Our target is a DUF2283 domain-containing protein from Methanobacterium, or possibly one domain of it.

Target sequence: MDKTFKMDKDYDVQNDVLYLRIKDDYKYKESIEIEDNIIVDLDVNYRPVALEIVEATSILDVSKFSLKKLIKWDMYIKIDEDSIRINASFIVPVRHRKVEKPITAKTMNDINLPNMQTHYDLATA

The site lies mostly on strands, where the target's Val17, Tyr19, Ile32, Ile39 and Val54 sit among acidic residues such as Asp12, Glu33 and Glu52. Neighboring loops supply Asn15, Tyr28 and Asn37.

We begin with this 87-residue minibinder: SDDALLEFIIEKLGLDPDSEDAQVVEDFYEKYIKGLSDEDKEEFLDYLDQAKKKGVRALIYLFFRRRGASNEDVNEFLNVVMEAAQR

Structure prediction before any mutation:
């Protein structure tokens, strides 16, 4: 049974970097770029433990204001022999409405990461 | 001197110049930093000044990946930088 990891968000407004990491303690090992500007951090067991998005407003097609106020982030990562896939859905405020947007990213599993499927969502205050 | 920038980087990271971590930094410098334009060096140093911020790893990572650094070399360098920033 797959565990759902709770994540904390940090948005660097100056540099436009969205950073999401699991709340659990982990020992960082390395980063990989899945698609342009979408980076996954891996722990020593090659478990995905953080997502970093550079130029996040452009990549996610949202304003800095909306990212500062991120309401929900729901994501799963699947790694099989051939590919690493990220499917996410997130909710941000736009004026007086909540807008839900999808994001997907995929790359080849060229470094032979272990097969896994894991869910992540934004921790509530 | 020829390597004043390298010495600056090692000092900024608080590394013992004779340490294994300093050797990682020197090797990375020779491969990927020394030959950068002045503008690119300034951009890198700006990110390095921000190394305590979460997410700066990704900025430095992409900066060097886009300039031809291997994933292995960048991750090795970043482990030293981010460890130093957490002290």
């Amino acid at each position: 049974m797959d565990k759902t990891f709770k994540m904390d968000k940090d948005y660097d407004v100056q540099n436009d970097v969205l950073y999401l990491r699991i709340k659990d303690d982990y020992k960082y090992k390395e980063s990989i770029e899945i698609e342009d500007n979408i980076i996954v951090d891996l722990d020593v067991n090659y478990r995905p433990v953080a997502l970093e998005i550079v130029e996040a407003t452009s990549i996610l097609d949202v304003s800095k204001f909306s990212l500062k106020k991120l309401i929900k982030w729901d994501m799963y990562i699947k790694i099989d022999e051939d590919s690493i896939r990220i499917n996410a859905s997130f909710i941000v405020p736009v004026r007086h409405r909540k807008v839900e947007k999808p994001i997907t990213a995929k790359t080849m599993n060229d470094i032979n990461l272990p097969n896994m499927q894991t869910h992540y969502d934004l921790a509530t205050a | 001197s020829d390597d004043a920038l390298l010495e600056f980087i090692i000092e900024k990271l608080g590394l013992d110049p004779d340490s294994e971590d300093a050797q990682v930094v020197e090797d990375f410098y020779e491969k990927y930093i020394k030959g950068l334009s002045d503008e690119d060096k300034e951009e890198f140093l700006d990110y390095l000044d921000q190394a305590k911020k979460k997410g700066v790893r990704a900025l430095i990572y992409l900066f060097f990946r886009r300039r031809g650094a291997s994933n292995e070399d960048v991750n090795e360098f970043l482990n030293v930088v981010m460890e130093a920033a957490q002290r």

It meets the target through its third, fourth and fifth helices and the loop before the fourth. All the complexes here are computer models, so every outcome is a prediction rather than a measurement. Each step makes replacements in the reference, the best design so far, and is compared with it.

We open with A58S, which is expected to hurt. The binder's Ala58, on helix 4, rests against the target's Glu52. Serine keeps that contact and adds a hydrogen bond, but the binder loses touch with target Val54 through Leu59, and with Tyr28 through Asn75 and Asn79. The new bond apparently does not repay those losses.

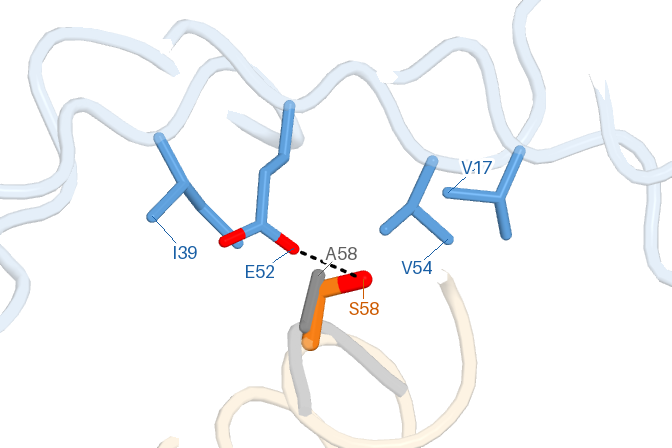
A58S beside target Val17, Ile39, Glu52 and Val54, with the old side chain gray, the new one orange and target residues blue. Only one of the repeated predictions is pictured each time, with dashes for its possible hydrogen bonds; some don't hold up in repeat predictions, and the text doesn't count them.

With G55R + L62F, the binder is predicted to bind more weakly. Its loop residue Gly55 only grazes the target, and arginine finds no lasting partner. On helix 4, phenylalanine keeps Leu62's contacts with target Asn37, Ile39 and Val54 and adds Glu33 and Ile38. Although other contacts also appear, the binder's Lys53 and Lys54 let go of target Asp12, Asp10 and Tyr19. Either larger side chain could be unsettling the loop.

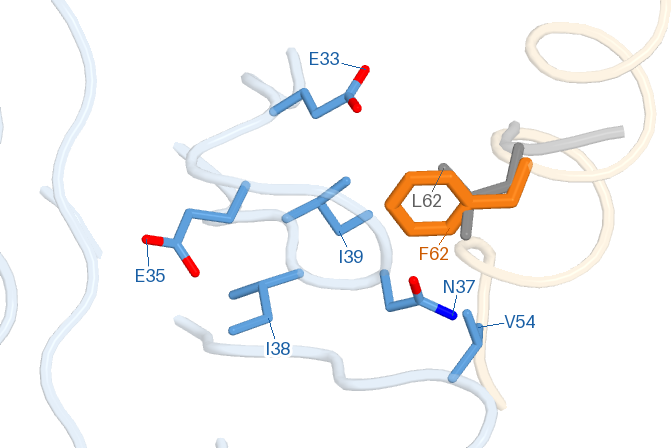
L62F with target Glu33, Asn37, Ile38, Ile39 and Val54.

Next, A58S + Y61R is expected to hurt badly. The binder's Tyr61, on helix 4, normally lies against target Ser31, Ile32 and Ile39 and hydrogen-bonds to the backbone of Glu33. Now the model cannot place the binder reliably. Serine alone was less damaging, which suggests that arginine is a poor substitute for the ring on this partly nonpolar surface.

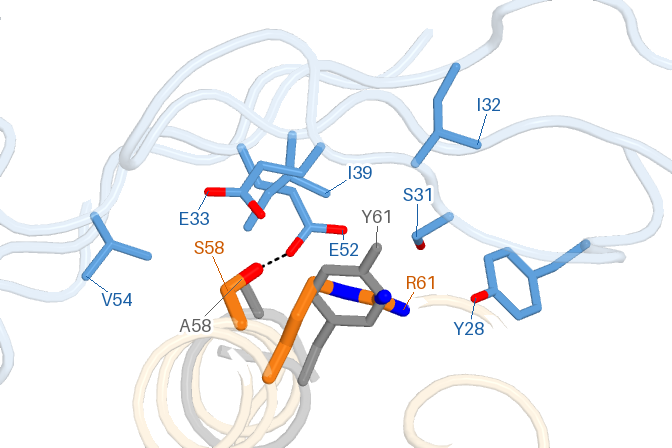
Y61R + A58S with target Ser31, Ile32, Glu33, Ile39 and Glu52.

Weaker binding is predicted for K54M + L62Y. In the binder's loop, methionine keeps Lys54's contact with target Tyr19 but drops Asp10. Tyrosine at 62 hydrogen-bonds to target Asn37 but loses Ile39. Trading nonpolar packing for a polar bond may be costly, though we cannot separate the two replacements.

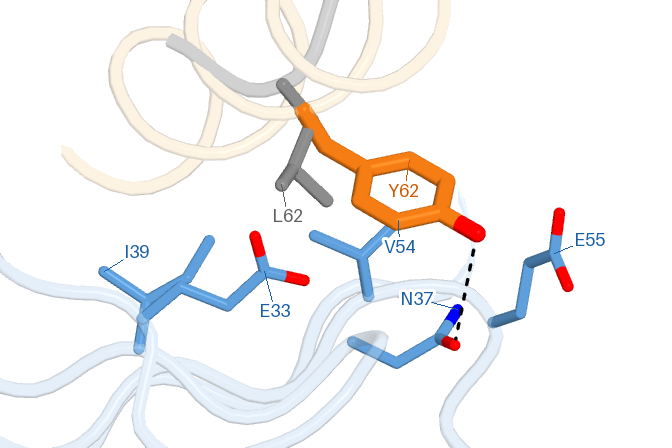
L62Y with target Asn37, Ile39 and Val54.

The pair K53E + L59P is predicted to bind far more weakly. In the reference, the binder's Lys53 forms a salt bridge with target Asp12 and a hydrogen bond with Gln14, while Leu59 covers Asn15, Val17 and Val54. The variant has no dependable pose. Glutamate could repel Asp12, and proline could distort helix 4.

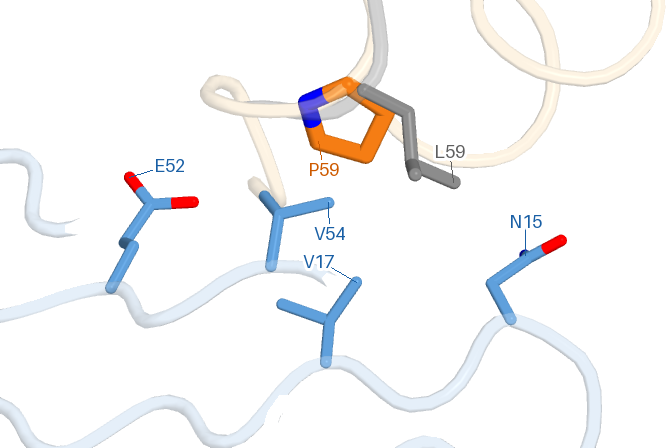
L59P with target Asn15, Val17, Glu52 and Val54.

Q50N + Y61E is also expected to hurt severely. The binder's Gln50, on helix 3, hydrogen-bonds to target Asn15, and asparagine has less reach. Glutamate swaps the Tyr61 ring for a negative charge near target Glu33. Again the placement is uncertain, so we cannot read new contacts, but losing the ring is a plausible cause.

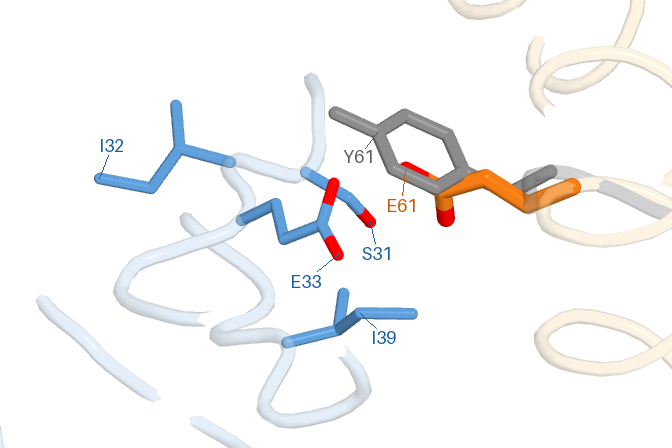
Y61E with target Ser31, Ile32, Glu33 and Ile39.

For K53T + L59Y, the prediction is weaker binding. Threonine merely brushes target Asp12, giving up the salt bridge. Tyrosine retains Leu59's partners and bonds to the backbone of target Asn15, and binder Lys54 gains a salt bridge with Asp10. However, the binder's Gln50, Arg57 and Ala58 each lose a contact, and the gains seem not to compensate.

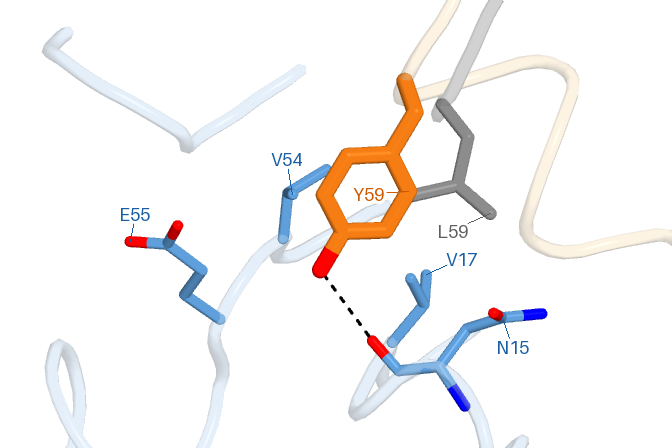
L59Y with target Asn15, Val17 and Val54.

Now take K54R + N75W, which is expected to hurt. Arginine touches target Asp10 but no longer Tyr19. The binder's Asn75, on helix 5, hydrogen-bonds to target Tyr28 and the backbone of Ser31, whereas tryptophan only leans on them. Binder Tyr61 also loses target Ser31 and Ile32, perhaps because the bulky ring crowds this strand.

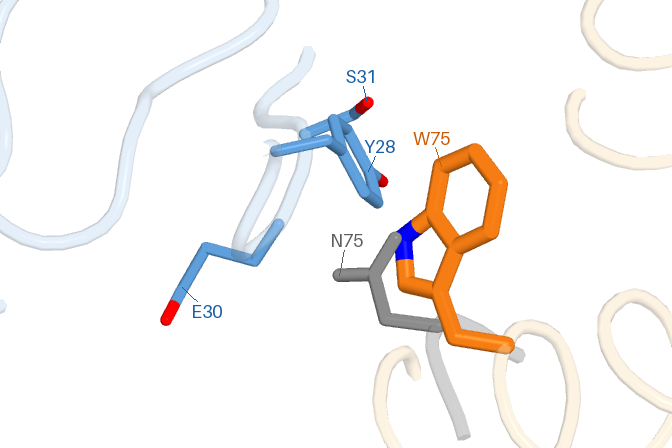
N75W with target Tyr28, Glu30 and Ser31.

K52R + A58L gives a design predicted to bind more weakly. Neither lysine nor arginine at binder loop position 52 holds on to the target. Leucine loses Ala58's contact with target Glu52 and only skims Asn15, Val17 and Val54, with the binder in a different pose. There may be too little room for it in the original one.

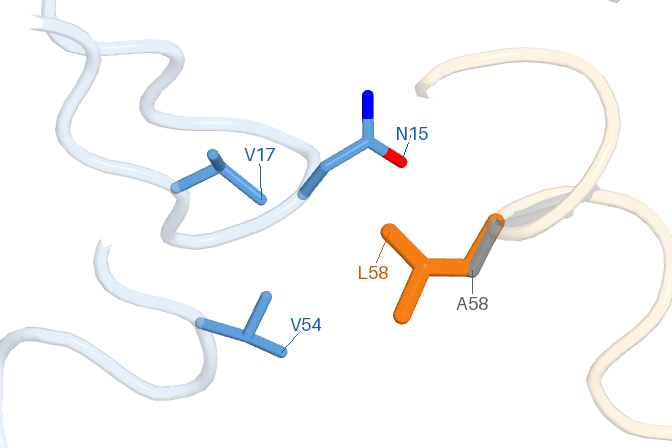
A58L with target Asn15, Val17 and Val54, the old binder laid onto the new pose.

We expect Q50F + L62Q to hurt. Phenylalanine cannot make Gln50's hydrogen bond to target Asn15 and finds no other steady contact. Of Leu62's three target partners, glutamine keeps only Val54, and the binder's salt bridge to Asp12 goes too. Each position seems to have received the opposite polarity to the one it needs.

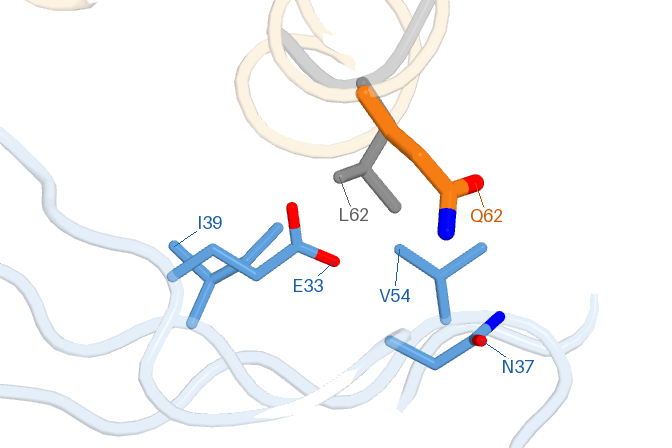
L62Q with target Asn37, Ile39 and Val54.

On its own, A58R is predicted to bind much more weakly. A positive charge might look suited to target Glu52, which Ala58 touches, yet no trustworthy pose emerges. Taken with serine and leucine, this suggests a snug spot where even a slightly larger side chain is unwelcome.

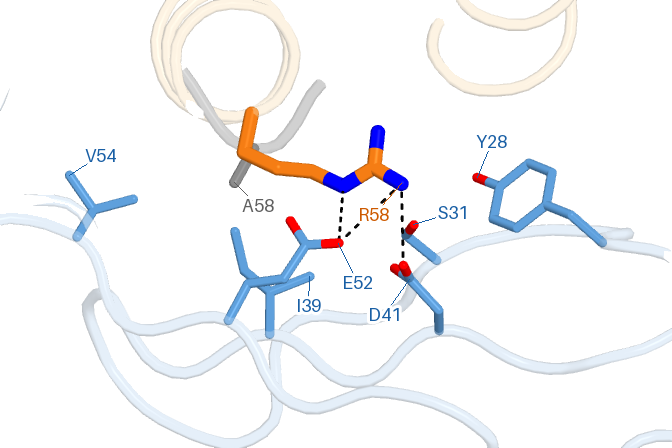
A58R with target Ile39, Asp41, Glu52 and Val54.

The replacement R66Y is expected to hurt. The binder's Arg66, on helix 4, makes a salt bridge with target Glu33 and a hydrogen bond with Asn37. Tyrosine keeps neither, and binder contacts with Asp10 and Val54 also lapse. This acidic corner seems to need a long, positive side chain.

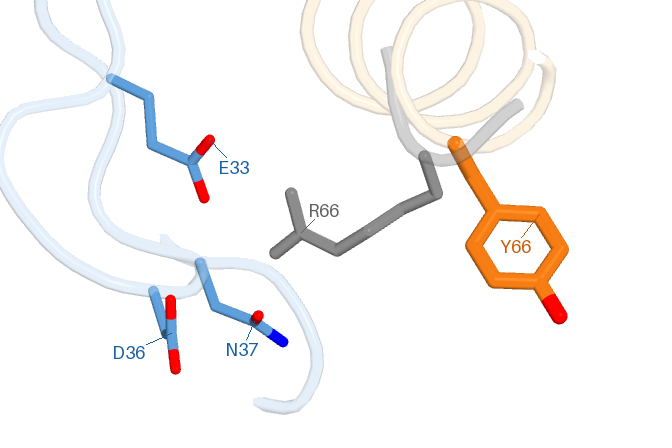
R66Y with target Glu33, Asp36 and Asn37.

At the same position, R66D is predicted to weaken binding. Aspartate, short and negative, forms none of arginine's links. The binder's Arg57 and Ala58 gain contacts with target Glu52, but its loop releases Asp10, Asp12 and Tyr19. Both results at 66 point to the value of arginine's bonds.

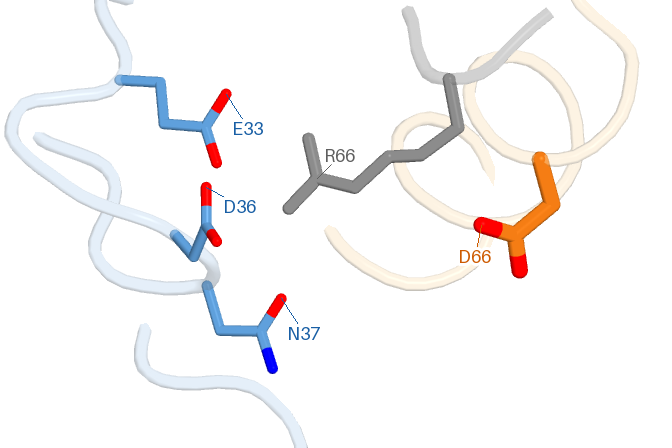
R66D with target Glu33, Asp36 and Asn37.

Turning to helix 5, N79D is expected to hurt. The binder's Asn79 sits against target Tyr28, while aspartate hydrogen-bonds to Gln14 in a different pose. An added negative charge may disfavor the original placement on this acidic surface.

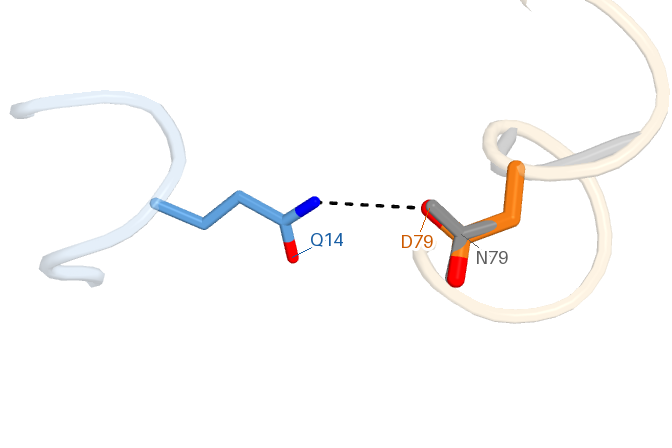
N79D with target Gln14, the old binder laid onto the new pose.

With K54P + R65M, the binder is predicted to bind more tightly. Proline touches target Asp10 and Tyr19, just as Lys54 did. Binder position 65, on helix 4, has no steady target contact as either arginine or methionine. The contacts therefore do not explain the gain. Proline may stiffen the loop, but neither replacement is tested alone. Both carry forward into the new reference.

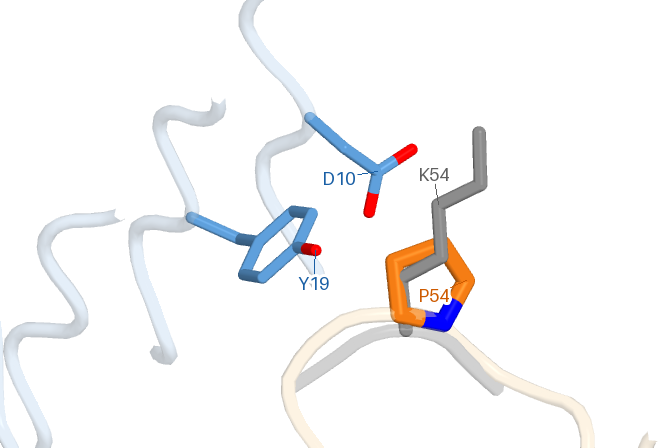
K54P with target Asp10 and Tyr19.

On that background, L62V is expected to help. Valine keeps Leu62's packing on target Ile39 and Val54 and gives up Asn37. Binder Leu59 loses target Val54, but Arg66 gains a salt bridge with Asp36. Phenylalanine, tyrosine and glutamine all appeared in poorer designs, so a compact nonpolar side chain may fit best, perhaps letting Arg66 approach the acidic loop. This replacement is kept too.

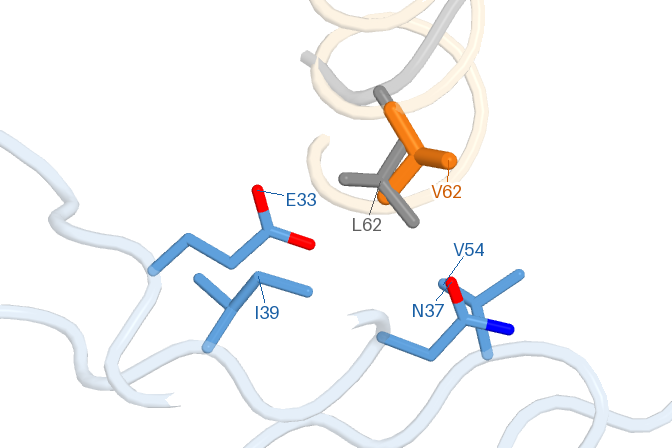
L62V with target Glu33, Asn37, Ile39 and Val54.

The best design overall carries K54P + L62V + R65M. It is predicted to bind far more tightly than the starting design, and its interface is modeled with confidence.

Its sequence is: SDDALLEFIIEKLGLDPDSEDAQVVEDFYEKYIKGLSDEDKEEFLDYLDQAKKPGVRALIYVFFMRRGASNEDVNEFLNVVMEAAQR

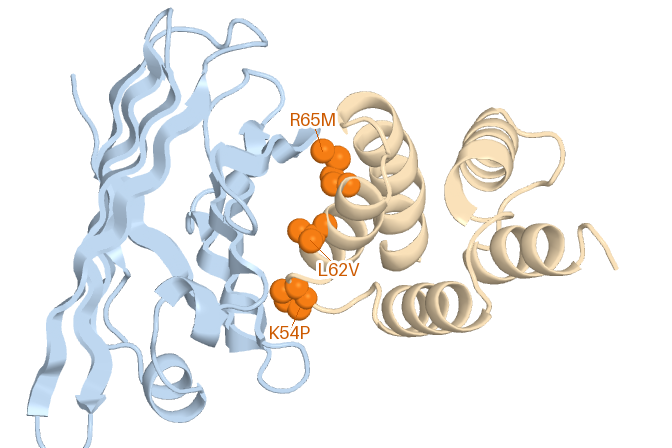
The whole final complex, with the target pale blue, the binder pale orange and the side chains that differ from the start as orange spheres.

So what does this target want? The predictions favor a closely fitted helix 4: alanine at binder position 58 against target Glu52, leucine at 59 on Asn15 and Val17, tyrosine at 61 over Ile32 and Ile39, and valine at 62 on Ile39 and Val54. Around it, they favor positive side chains facing acids, with binder Arg66 meeting target Glu33 and Asp36, and binder Lys53 meeting Asp12.

The preferred design also has neutral amides at the edges: binder Gln50 bonds to target Asn15, and binder Asn71, Asn75 and Asn79 bond to the target backbone at Ser31 and Lys29. Binder Arg57 and Asn75 hold target Tyr28, and binder Pro54, favored together with Met65, rests on target Tyr19.

The clearest things to avoid, according to the models, are enlarging binder position 58, removing the arginine at 66 and putting an acid at 79. Paired replacements also caution against a charge at 61, proline at 59, losing the lysine at 53, and bulky rings at 62 or 75. An extra hydrogen bond is no guarantee of tighter predicted binding when other contacts are lost along the way.